A lysine near the end of a helix marked one edge of the site, next to a patch of leucines and alanines bordered by a glutamate and a glutamine. The target was a helix-turn-helix domain protein from Coriobacterium glomerans, and the binder a 124-residue nanobody. All structures and outcomes here were predicted by a model, and none came from experiment.

Target: MRALTSHGLGAQPNIVPTKFSLTFTETLRALMDAKGLRQVDLQSELISKAYLSKLLRGNIKEPTWRRACAMIDALGISLDEFRALQLQGGLPR

Starting nanobody: QVQLVESGGSLVQPGGSLRLSCAASGRTSSILVVGWFRQAPGKEREFVAAIDLVFGRANYADSAKGRFTLSRDNTKNTVYLQMNSLKPDDTAVYYCAASTSVVLSTRPESYDYWGQGTQVTVSS

Folding the sequences together gives this model.
């Protein structure tokens, strides 16, 4: 049941832009803090110390897909759960 | 594989307090939510409370609101259920459960791992 199917301006297809409440970095930090992980725990061939420093300082706004996947794998959660946390849509205010 | 172990259940008088612990071990990195359920003799297992391990958001059953408080210590992989103002109706076996989903579900079937249970008895 979808109580919100308020009419749109003309019937738009079901294309909804993704609206993240958190940036990749904010989500990454929250998970690192919750799991007690340090930067060294995320490092790999793709993810250097220098890269992580730039990302965490905000000098890199969004990682590439390959780098995002590598960091999420190191966190030990699925891509779907990372995305859900980033959306904050599973946690009401 | 995740193992959950509850502790802290005991006999208490009405109006008393107990703190239950749920300690997780094994491959805990995928766990995002911990919930507490209880089952009294002759009744179905019912939801008590759940907490997410990332932001600390909690969901409480109506019977628990105002009396029970969830907290977590991620450094010890442990979730606590502080139970105050206990009533005879709170007598049950209390189970902790863990989920890989971010949803603070009230349904037992949404939880992937279960502890063995700890007995709480509220009686004078």
């Amino acid at each position: 049941m979808r109580a919100l199917t308020s009419h749109g301006l003309g019937a738009q297809p079901n294309i909804v832009p993704t609206k993240f409440s958190l940036t990749f970095t904010e989500t990454l930090r929250a998970l690192m803090d919750a799991k007690g992980l340090r930067q060294v725990d995320l490092q790999s061939e793709l993810i250097s110390k220098a890269y992580l420093s730039k990302l965490l300082r905000g000098n890199i706004k969004e990682p590439t897909w390959r780098r995002a996947c590598a960091m999420i794998d190191a966190l030990g959660i699925s891509l779907d759960e990372f995305r859900a946390l980033q959306l904050q849509g599973g946690l009401p205010r | 594989q995740v193992q959950l172990v509850e502790s802290g259940g005991s006999l208490v008088q009405p109006g008393g307090s107990l703190r239950l612990s749920c300690a997780a071990s094994g491959r805990t990195s995928s766990i995002l939510v911990v919930g507490w359920f209880r089952q009294a003799p002759g009744k179905e297992r019912e939801f008590v409370a759940a907490i997410d391990l990332v932001f600390g958001r909690a969901n409480y059953a109506d019977s628990a609101k105002g009396r029970f408080t969830l907290s977590r210590d991620n450094t010890k992989n442990t979730v606590y259920l502080q139970m105050n103002s206990l009533k005879p109706d709170d007598t049950a076996v209390y189970y902790c459960a863990a989920s890989t989903s971010v949803v603070l579900s009230t349904r037992p079937e949404s939880y992937d791992y279960w502890g063995q249970g700890t007995q709480v008895t509220v009686s004078s």

Numbering runs sequentially along each chain rather than by an antibody scheme. At the start, the nanobody's CDR1 lay against target K35 and E81, its CDR2 covered L22, A30, L31 and L85, and its CDR3 met E81 and L85. Framework N74 touched target A34. Every swap was in the nanobody, and each mutant was compared with the template, the best design up to then.

## Mutant 1: positions 52 and 55

D52->Q and F55->Y changed CDR2, where D52 had no steady contact and F55 packed against target L22, A30 and L85. The pair was predicted to be deleterious, and no reliable pose emerged. A hydroxyl may have suited that nonpolar patch poorly, though the swaps were not separated here.

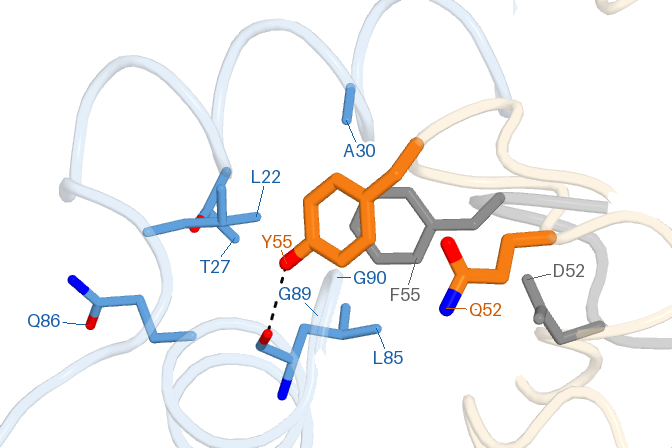
D52->Q and F55->Y near target L22, A30 and L85, with old side chains gray, new ones orange and target residues blue. Dashes in these pictures mark polar contacts in a single prediction; the discussion ignores those that don't recur across predictions.

## Mutant 2: position 102

V102->P replaced a CDR3 valine that leaned on target L85 and hydrogen-bonded through its backbone to E81. Predicted affinity decreased, leaving no dependable pose. Proline has no amide hydrogen, so it probably could not keep that bond.

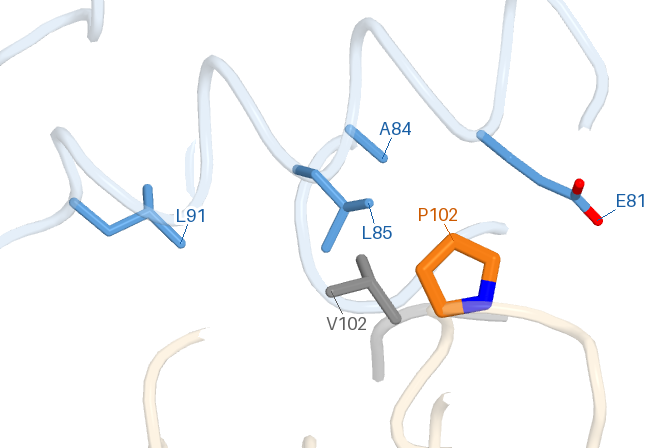
V102->P with target E81, A84 and L85.

## Mutant 3: positions 30 and 53

S30->G and L53->K altered peripheral residues: S30 grazed target K35, G76 and I77, and L53 grazed A34. The prediction was neutral. In a shifted pose, K53 bonded to the target's A34 backbone and S101 to E81, while S29 lost its bond to K35 and L32 moved from E81 to K35. Gains and losses apparently cancelled.

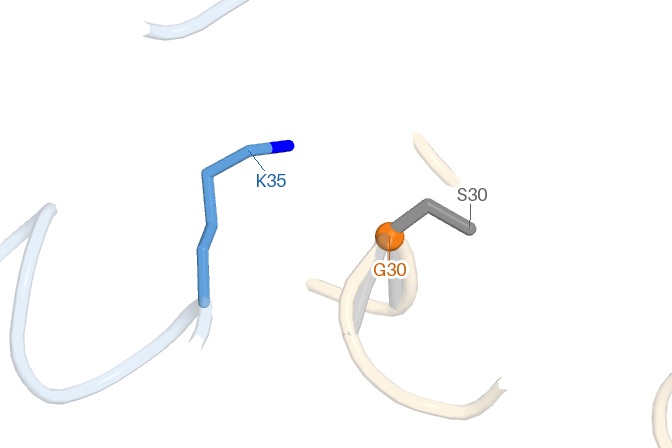
S30->G near target K35, with the old binder laid onto the new pose.

## Mutant 4: position 52

D52->W put a large aromatic ring where aspartate had made no lasting contact. It was predicted to be deleterious. The model could not place the binder confidently, perhaps because the indole lacked room.

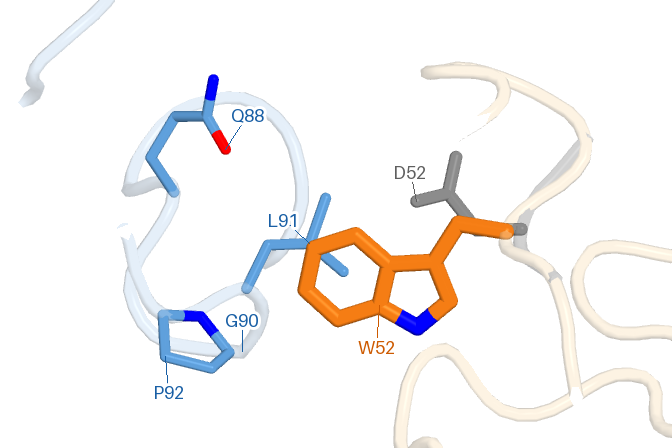
D52->W laid onto the earlier pose, near target Q88 and L91.

## Mutant 5: positions 29 and 103

S29->L came with V103->D. The backbone of S29 bonded to target K35, while V103 had no regular partner. Predicted affinity increased, and both swaps entered the template. L29 kept the bond and packed against target K35 and L37, nanobody I31 added a backbone bond to K35, and D103 brushed R93. Leucine suits the hydrocarbon stem of a lysine, a plausible explanation, although D103 may have contributed.

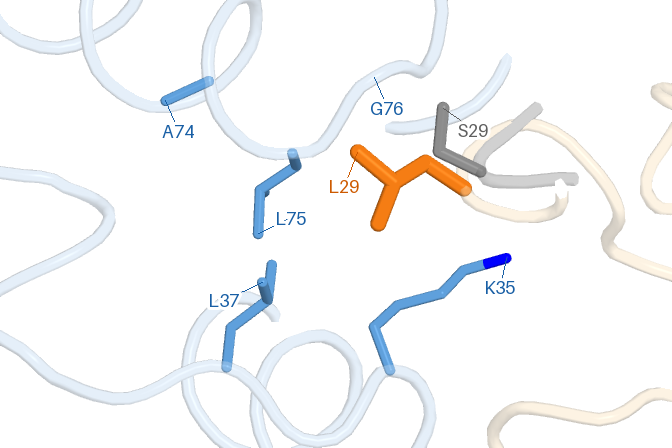
S29->L with target K35 and L37.

## Mutant 6: position 101

S101->M lengthened a CDR3 residue that only skimmed target E81. Predicted affinity was essentially unchanged. Methionine packed against target R2 and E81, but contact with such flexible, charged side chains may have been worth little.

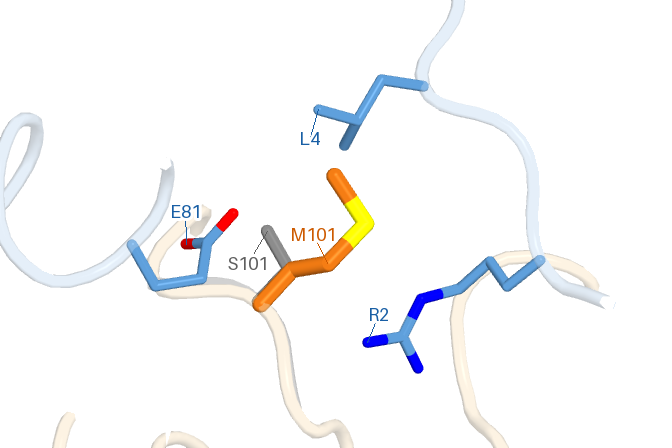
S101->M near target R2 and E81, with the old binder laid onto the new pose.

## Mutant 7: positions 31 and 100

I31->L and T100->K replaced residues that, respectively, bonded through the backbone to target K35 and lightly touched E81. This combination was predicted to be beneficial and became the template. The contacts stayed the same and did not explain the gain. Attraction between K100 and target E81 was possible, but neither swap was tested alone.

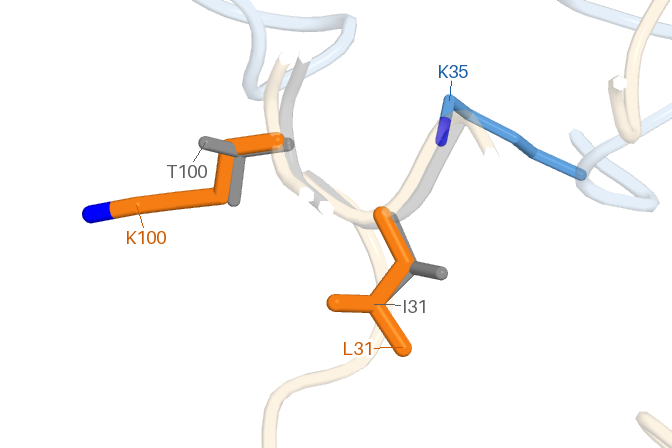
I31->L and T100->K, with target K35.

## Mutant 8: positions 32 and 58

L32->V was paired with A58->P. L32 rested on target I77 and E81, and the A58 backbone bonded to R93. Predicted affinity decreased sharply. V32 scarcely reached I77, and P58 made no steady contact. Either the shorter side chain or the lost backbone bond could have been responsible.

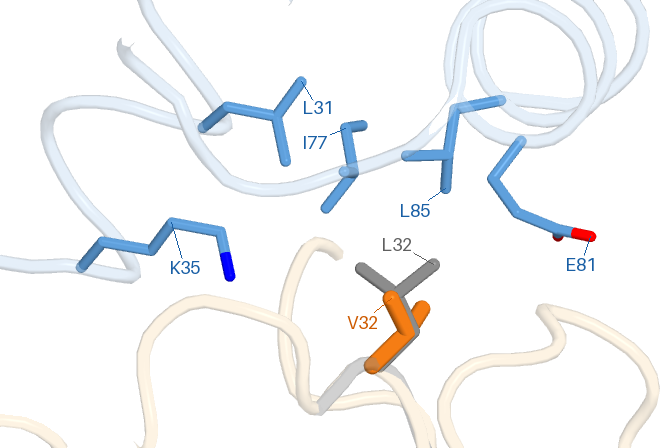
L32->V with target I77 and E81.

## Mutant 9: positions 32 and 101

L32->P and S101->E changed the leucine lying on target I77 and E81 and the serine at the edge of E81. The mutant was predicted to be strongly deleterious, with no trustworthy pose. Proline may have distorted CDR1 and sacrificed packing, and E101 may have been repelled by target E81.

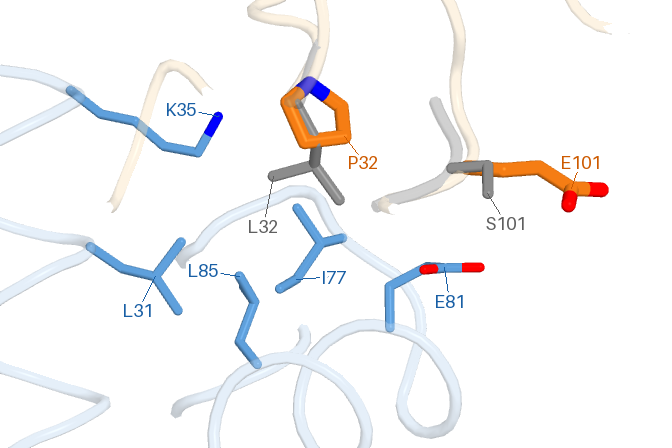
L32->P and S101->E laid onto the earlier pose, near target I77 and E81.

## Mutant 10: positions 53 and 54

L53->Y and V54->Y put neighbouring rings into CDR2. L53 had brushed target A34, while V54 sat against target A30, L31 and L85. A large decrease in predicted affinity followed, and no convincing pose was found. The valine's niche was probably too small for tyrosine, although Y53 could also have interfered.

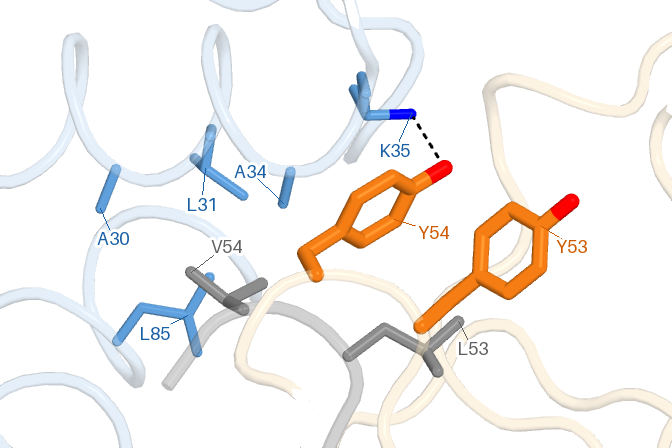
L53->Y and V54->Y with target A30, L31, A34 and L85.

## Mutant 11: positions 31 and 57

L31->Y and R57->Y replaced the nanobody leucine whose backbone bonded to target K35 and an arginine that skimmed Q88, L91 and R93. Together they were predicted to be highly deleterious. Y57 packed against target Q88 and R93 and bonded to the L91 backbone. Y31 kept its bond to K35 and nanobody T28 gained one, but L29 lost its own, and V102 lost its bond to E81. Those losses may have outweighed the additions.

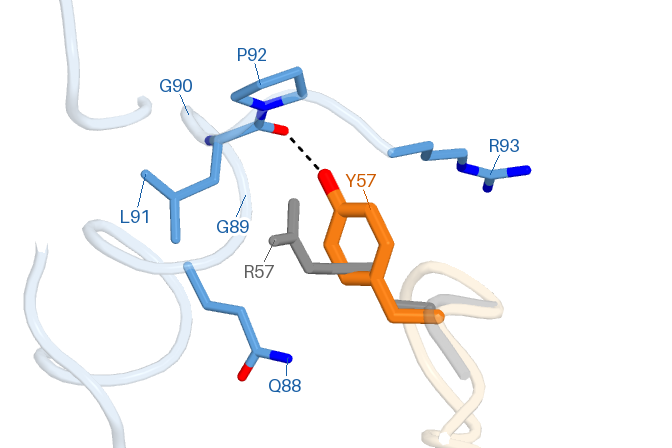
R57->Y with target Q88, L91 and R93.

## Mutant 12: position 52

D52->Q was tried alone, the aspartate still lacking a steady partner. The swap was predicted to be beneficial and was carried forward. Q52 hydrogen-bonded to target Q88, while V54 gained packing with A34 and F55 with Q88. The longer, uncharged side chain seemed to reach its partner without tryptophan's bulk. This cast suspicion on F55->Y in mutant 1, although the template had since changed.

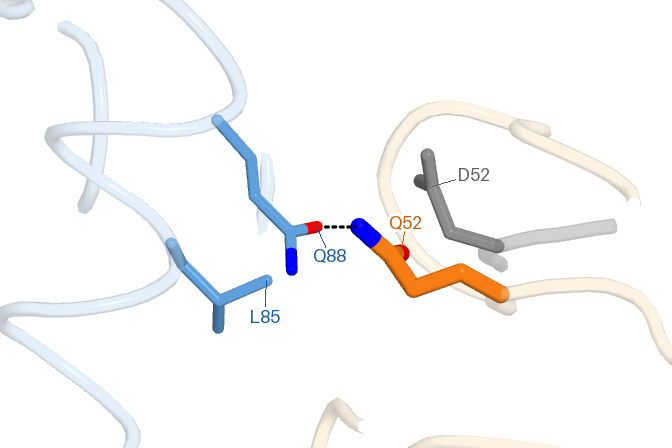
D52->Q with target L85 and Q88.

## Mutant 13: positions 28 and 29

T28->D accompanied L29->G. T28 just touched target K35, whereas L29 bonded to it and packed against both K35 and L37. Predicted affinity decreased steeply. G29 kept the backbone bond but lost the packing, and D28 found no partner. Nanobody L31 also lost its bond to K35, and F55 its contact with Q88. As in mutant 5, the leucine appeared to help seat CDR1, though it was never changed alone.

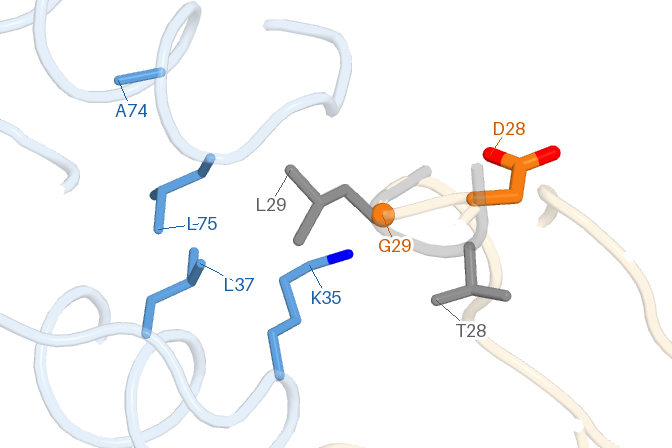
T28->D and L29->G with target K35 and L37.

## Mutant 14: position 54

V54->T exchanged a methyl for a hydroxyl in a residue packed against target A30, A34 and L85. The predicted effect was severely deleterious. T54 lay against target L31 and L85, giving up both alanines, and F55 lost Q88. With size nearly unchanged, the likely cost was a polar group in a hydrophobic niche.

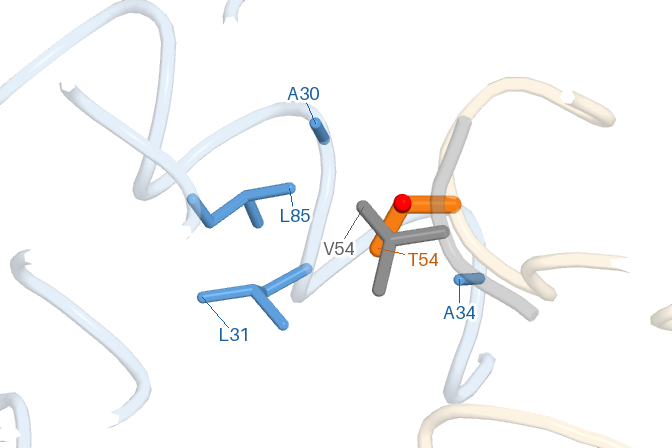
V54->T with target A30, L31, A34 and L85.

## Mutant 15: positions 52 and 57

Q52->M and R57->I replaced the glutamine bonded to target Q88 and the arginine loosely touching Q88, L91 and R93. Predicted affinity decreased. M52 only grazed target L85 and Q88, and I57 grazed Q88 and R93. Losing the hydrogen bond was the simplest explanation, though I57 could not be excluded.

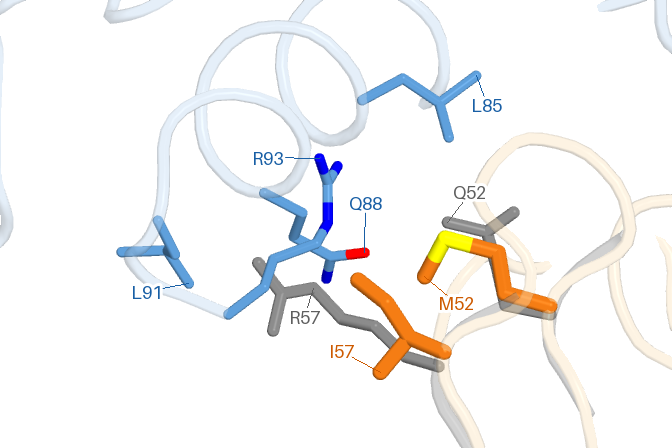
Q52->M and R57->I with target L85, Q88 and R93.

## Mutant 16: position 57

R57->Y was the only swap, at the arginine skirting target Q88, L91 and R93. It was predicted to be neutral. Y57 packed against Q88 and bonded to its backbone, but F55 lost Q88, an apparently even trade. That pointed toward L31->Y as the problem in mutant 11, albeit on a different template.

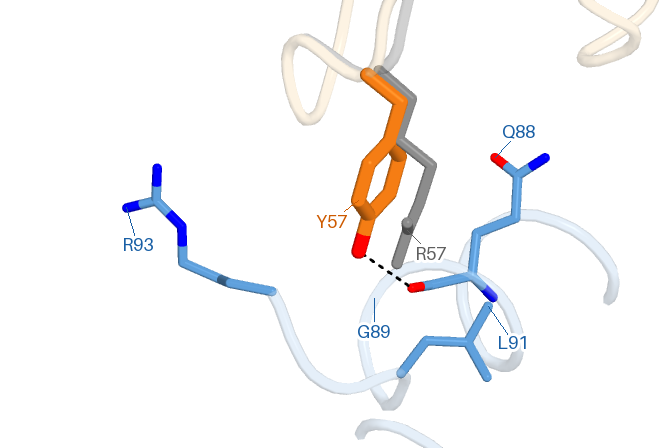
R57->Y with target Q88, L91 and R93.

## Mutant 17: positions 28 and 54

T28->K joined V54->I. T28 brushed target K35, and V54 nestled against A30, A34 and L85. The result was a decrease in predicted affinity. K28 still only brushed K35, while I54 traded target A34 for L31. The extra carbon may have spoiled a close fit, or the two lysines may have repelled each other.

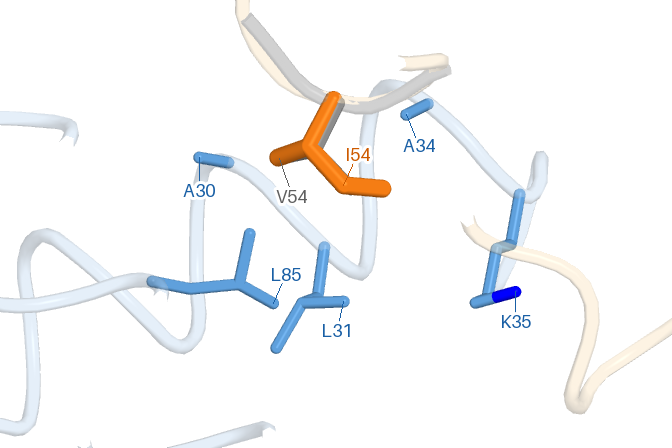
V54->I with target A30, L31, A34 and L85.

## Mutant 18: positions 30 and 57

S30->G and R57->L changed two light contacts, S30 with target K35, G76 and I77, and R57 with Q88, L91 and R93. Predicted affinity stayed about level. G30 remained peripheral, and L57 packed against target Q88 and R93 while F55 again lost Q88. Nanobody positions 55 and 57 seemed to compete for that glutamine.

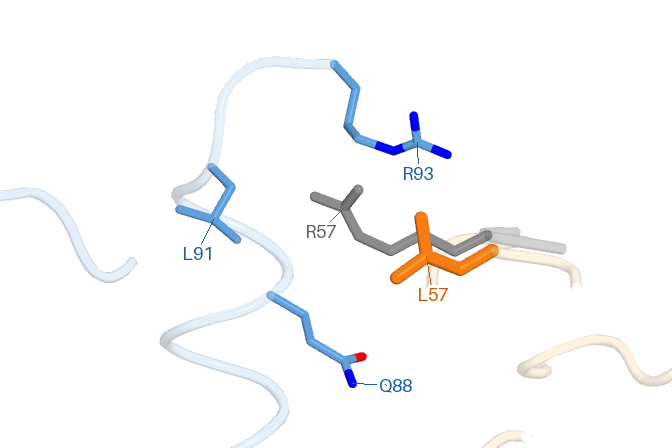
R57->L with target Q88, L91 and R93.

## The best design

Mutant 12 was the best overall, carrying S29->L, I31->L, D52->Q, T100->K and V103->D. Its predicted affinity was far above that of the start, though the modelled interface was only moderately confident.

Final nanobody: QVQLVESGGSLVQPGGSLRLSCAASGRTLSLLVVGWFRQAPGKEREFVAAIQLVFGRANYADSAKGRFTLSRDNTKNTVYLQMNSLKPDDTAVYYCAASKSVDLSTRPESYDYWGQGTQVTVSS

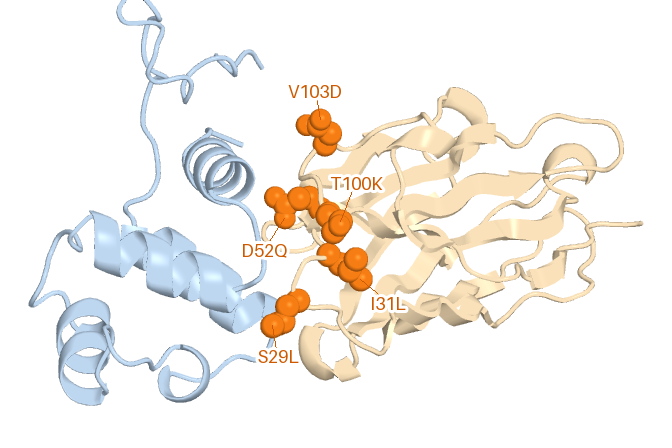
The final complex, with the target pale blue, the nanobody pale orange and side chains that differ from the start as orange spheres.

## What the target wanted

The predictions favored a hydrophobic centre ringed by hydrogen bonds. Nanobody V54 supplied a small nonpolar side chain for target A30, A34 and L85, with F55 covering L22, A30, L85, Q88 and G89. At one edge, leucines 29 and 31 offered backbone bonds to target K35, with L29 also packing against K35 and L37, and L32 against I77 and E81. At the other, target Q88 favored glutamine at position 52, while V102 packed against E81, A84, L85 and Q88.

The predictions argued against threonine at 54, tryptophan at 52 and proline at 102. Less certainly, because the swaps came in pairs, they disfavored larger residues at 54, smaller ones at 29 or 32, tyrosine at 31 or 55, and glutamate at 101. Extra packing from positions 57 and 101 brought no predicted gain.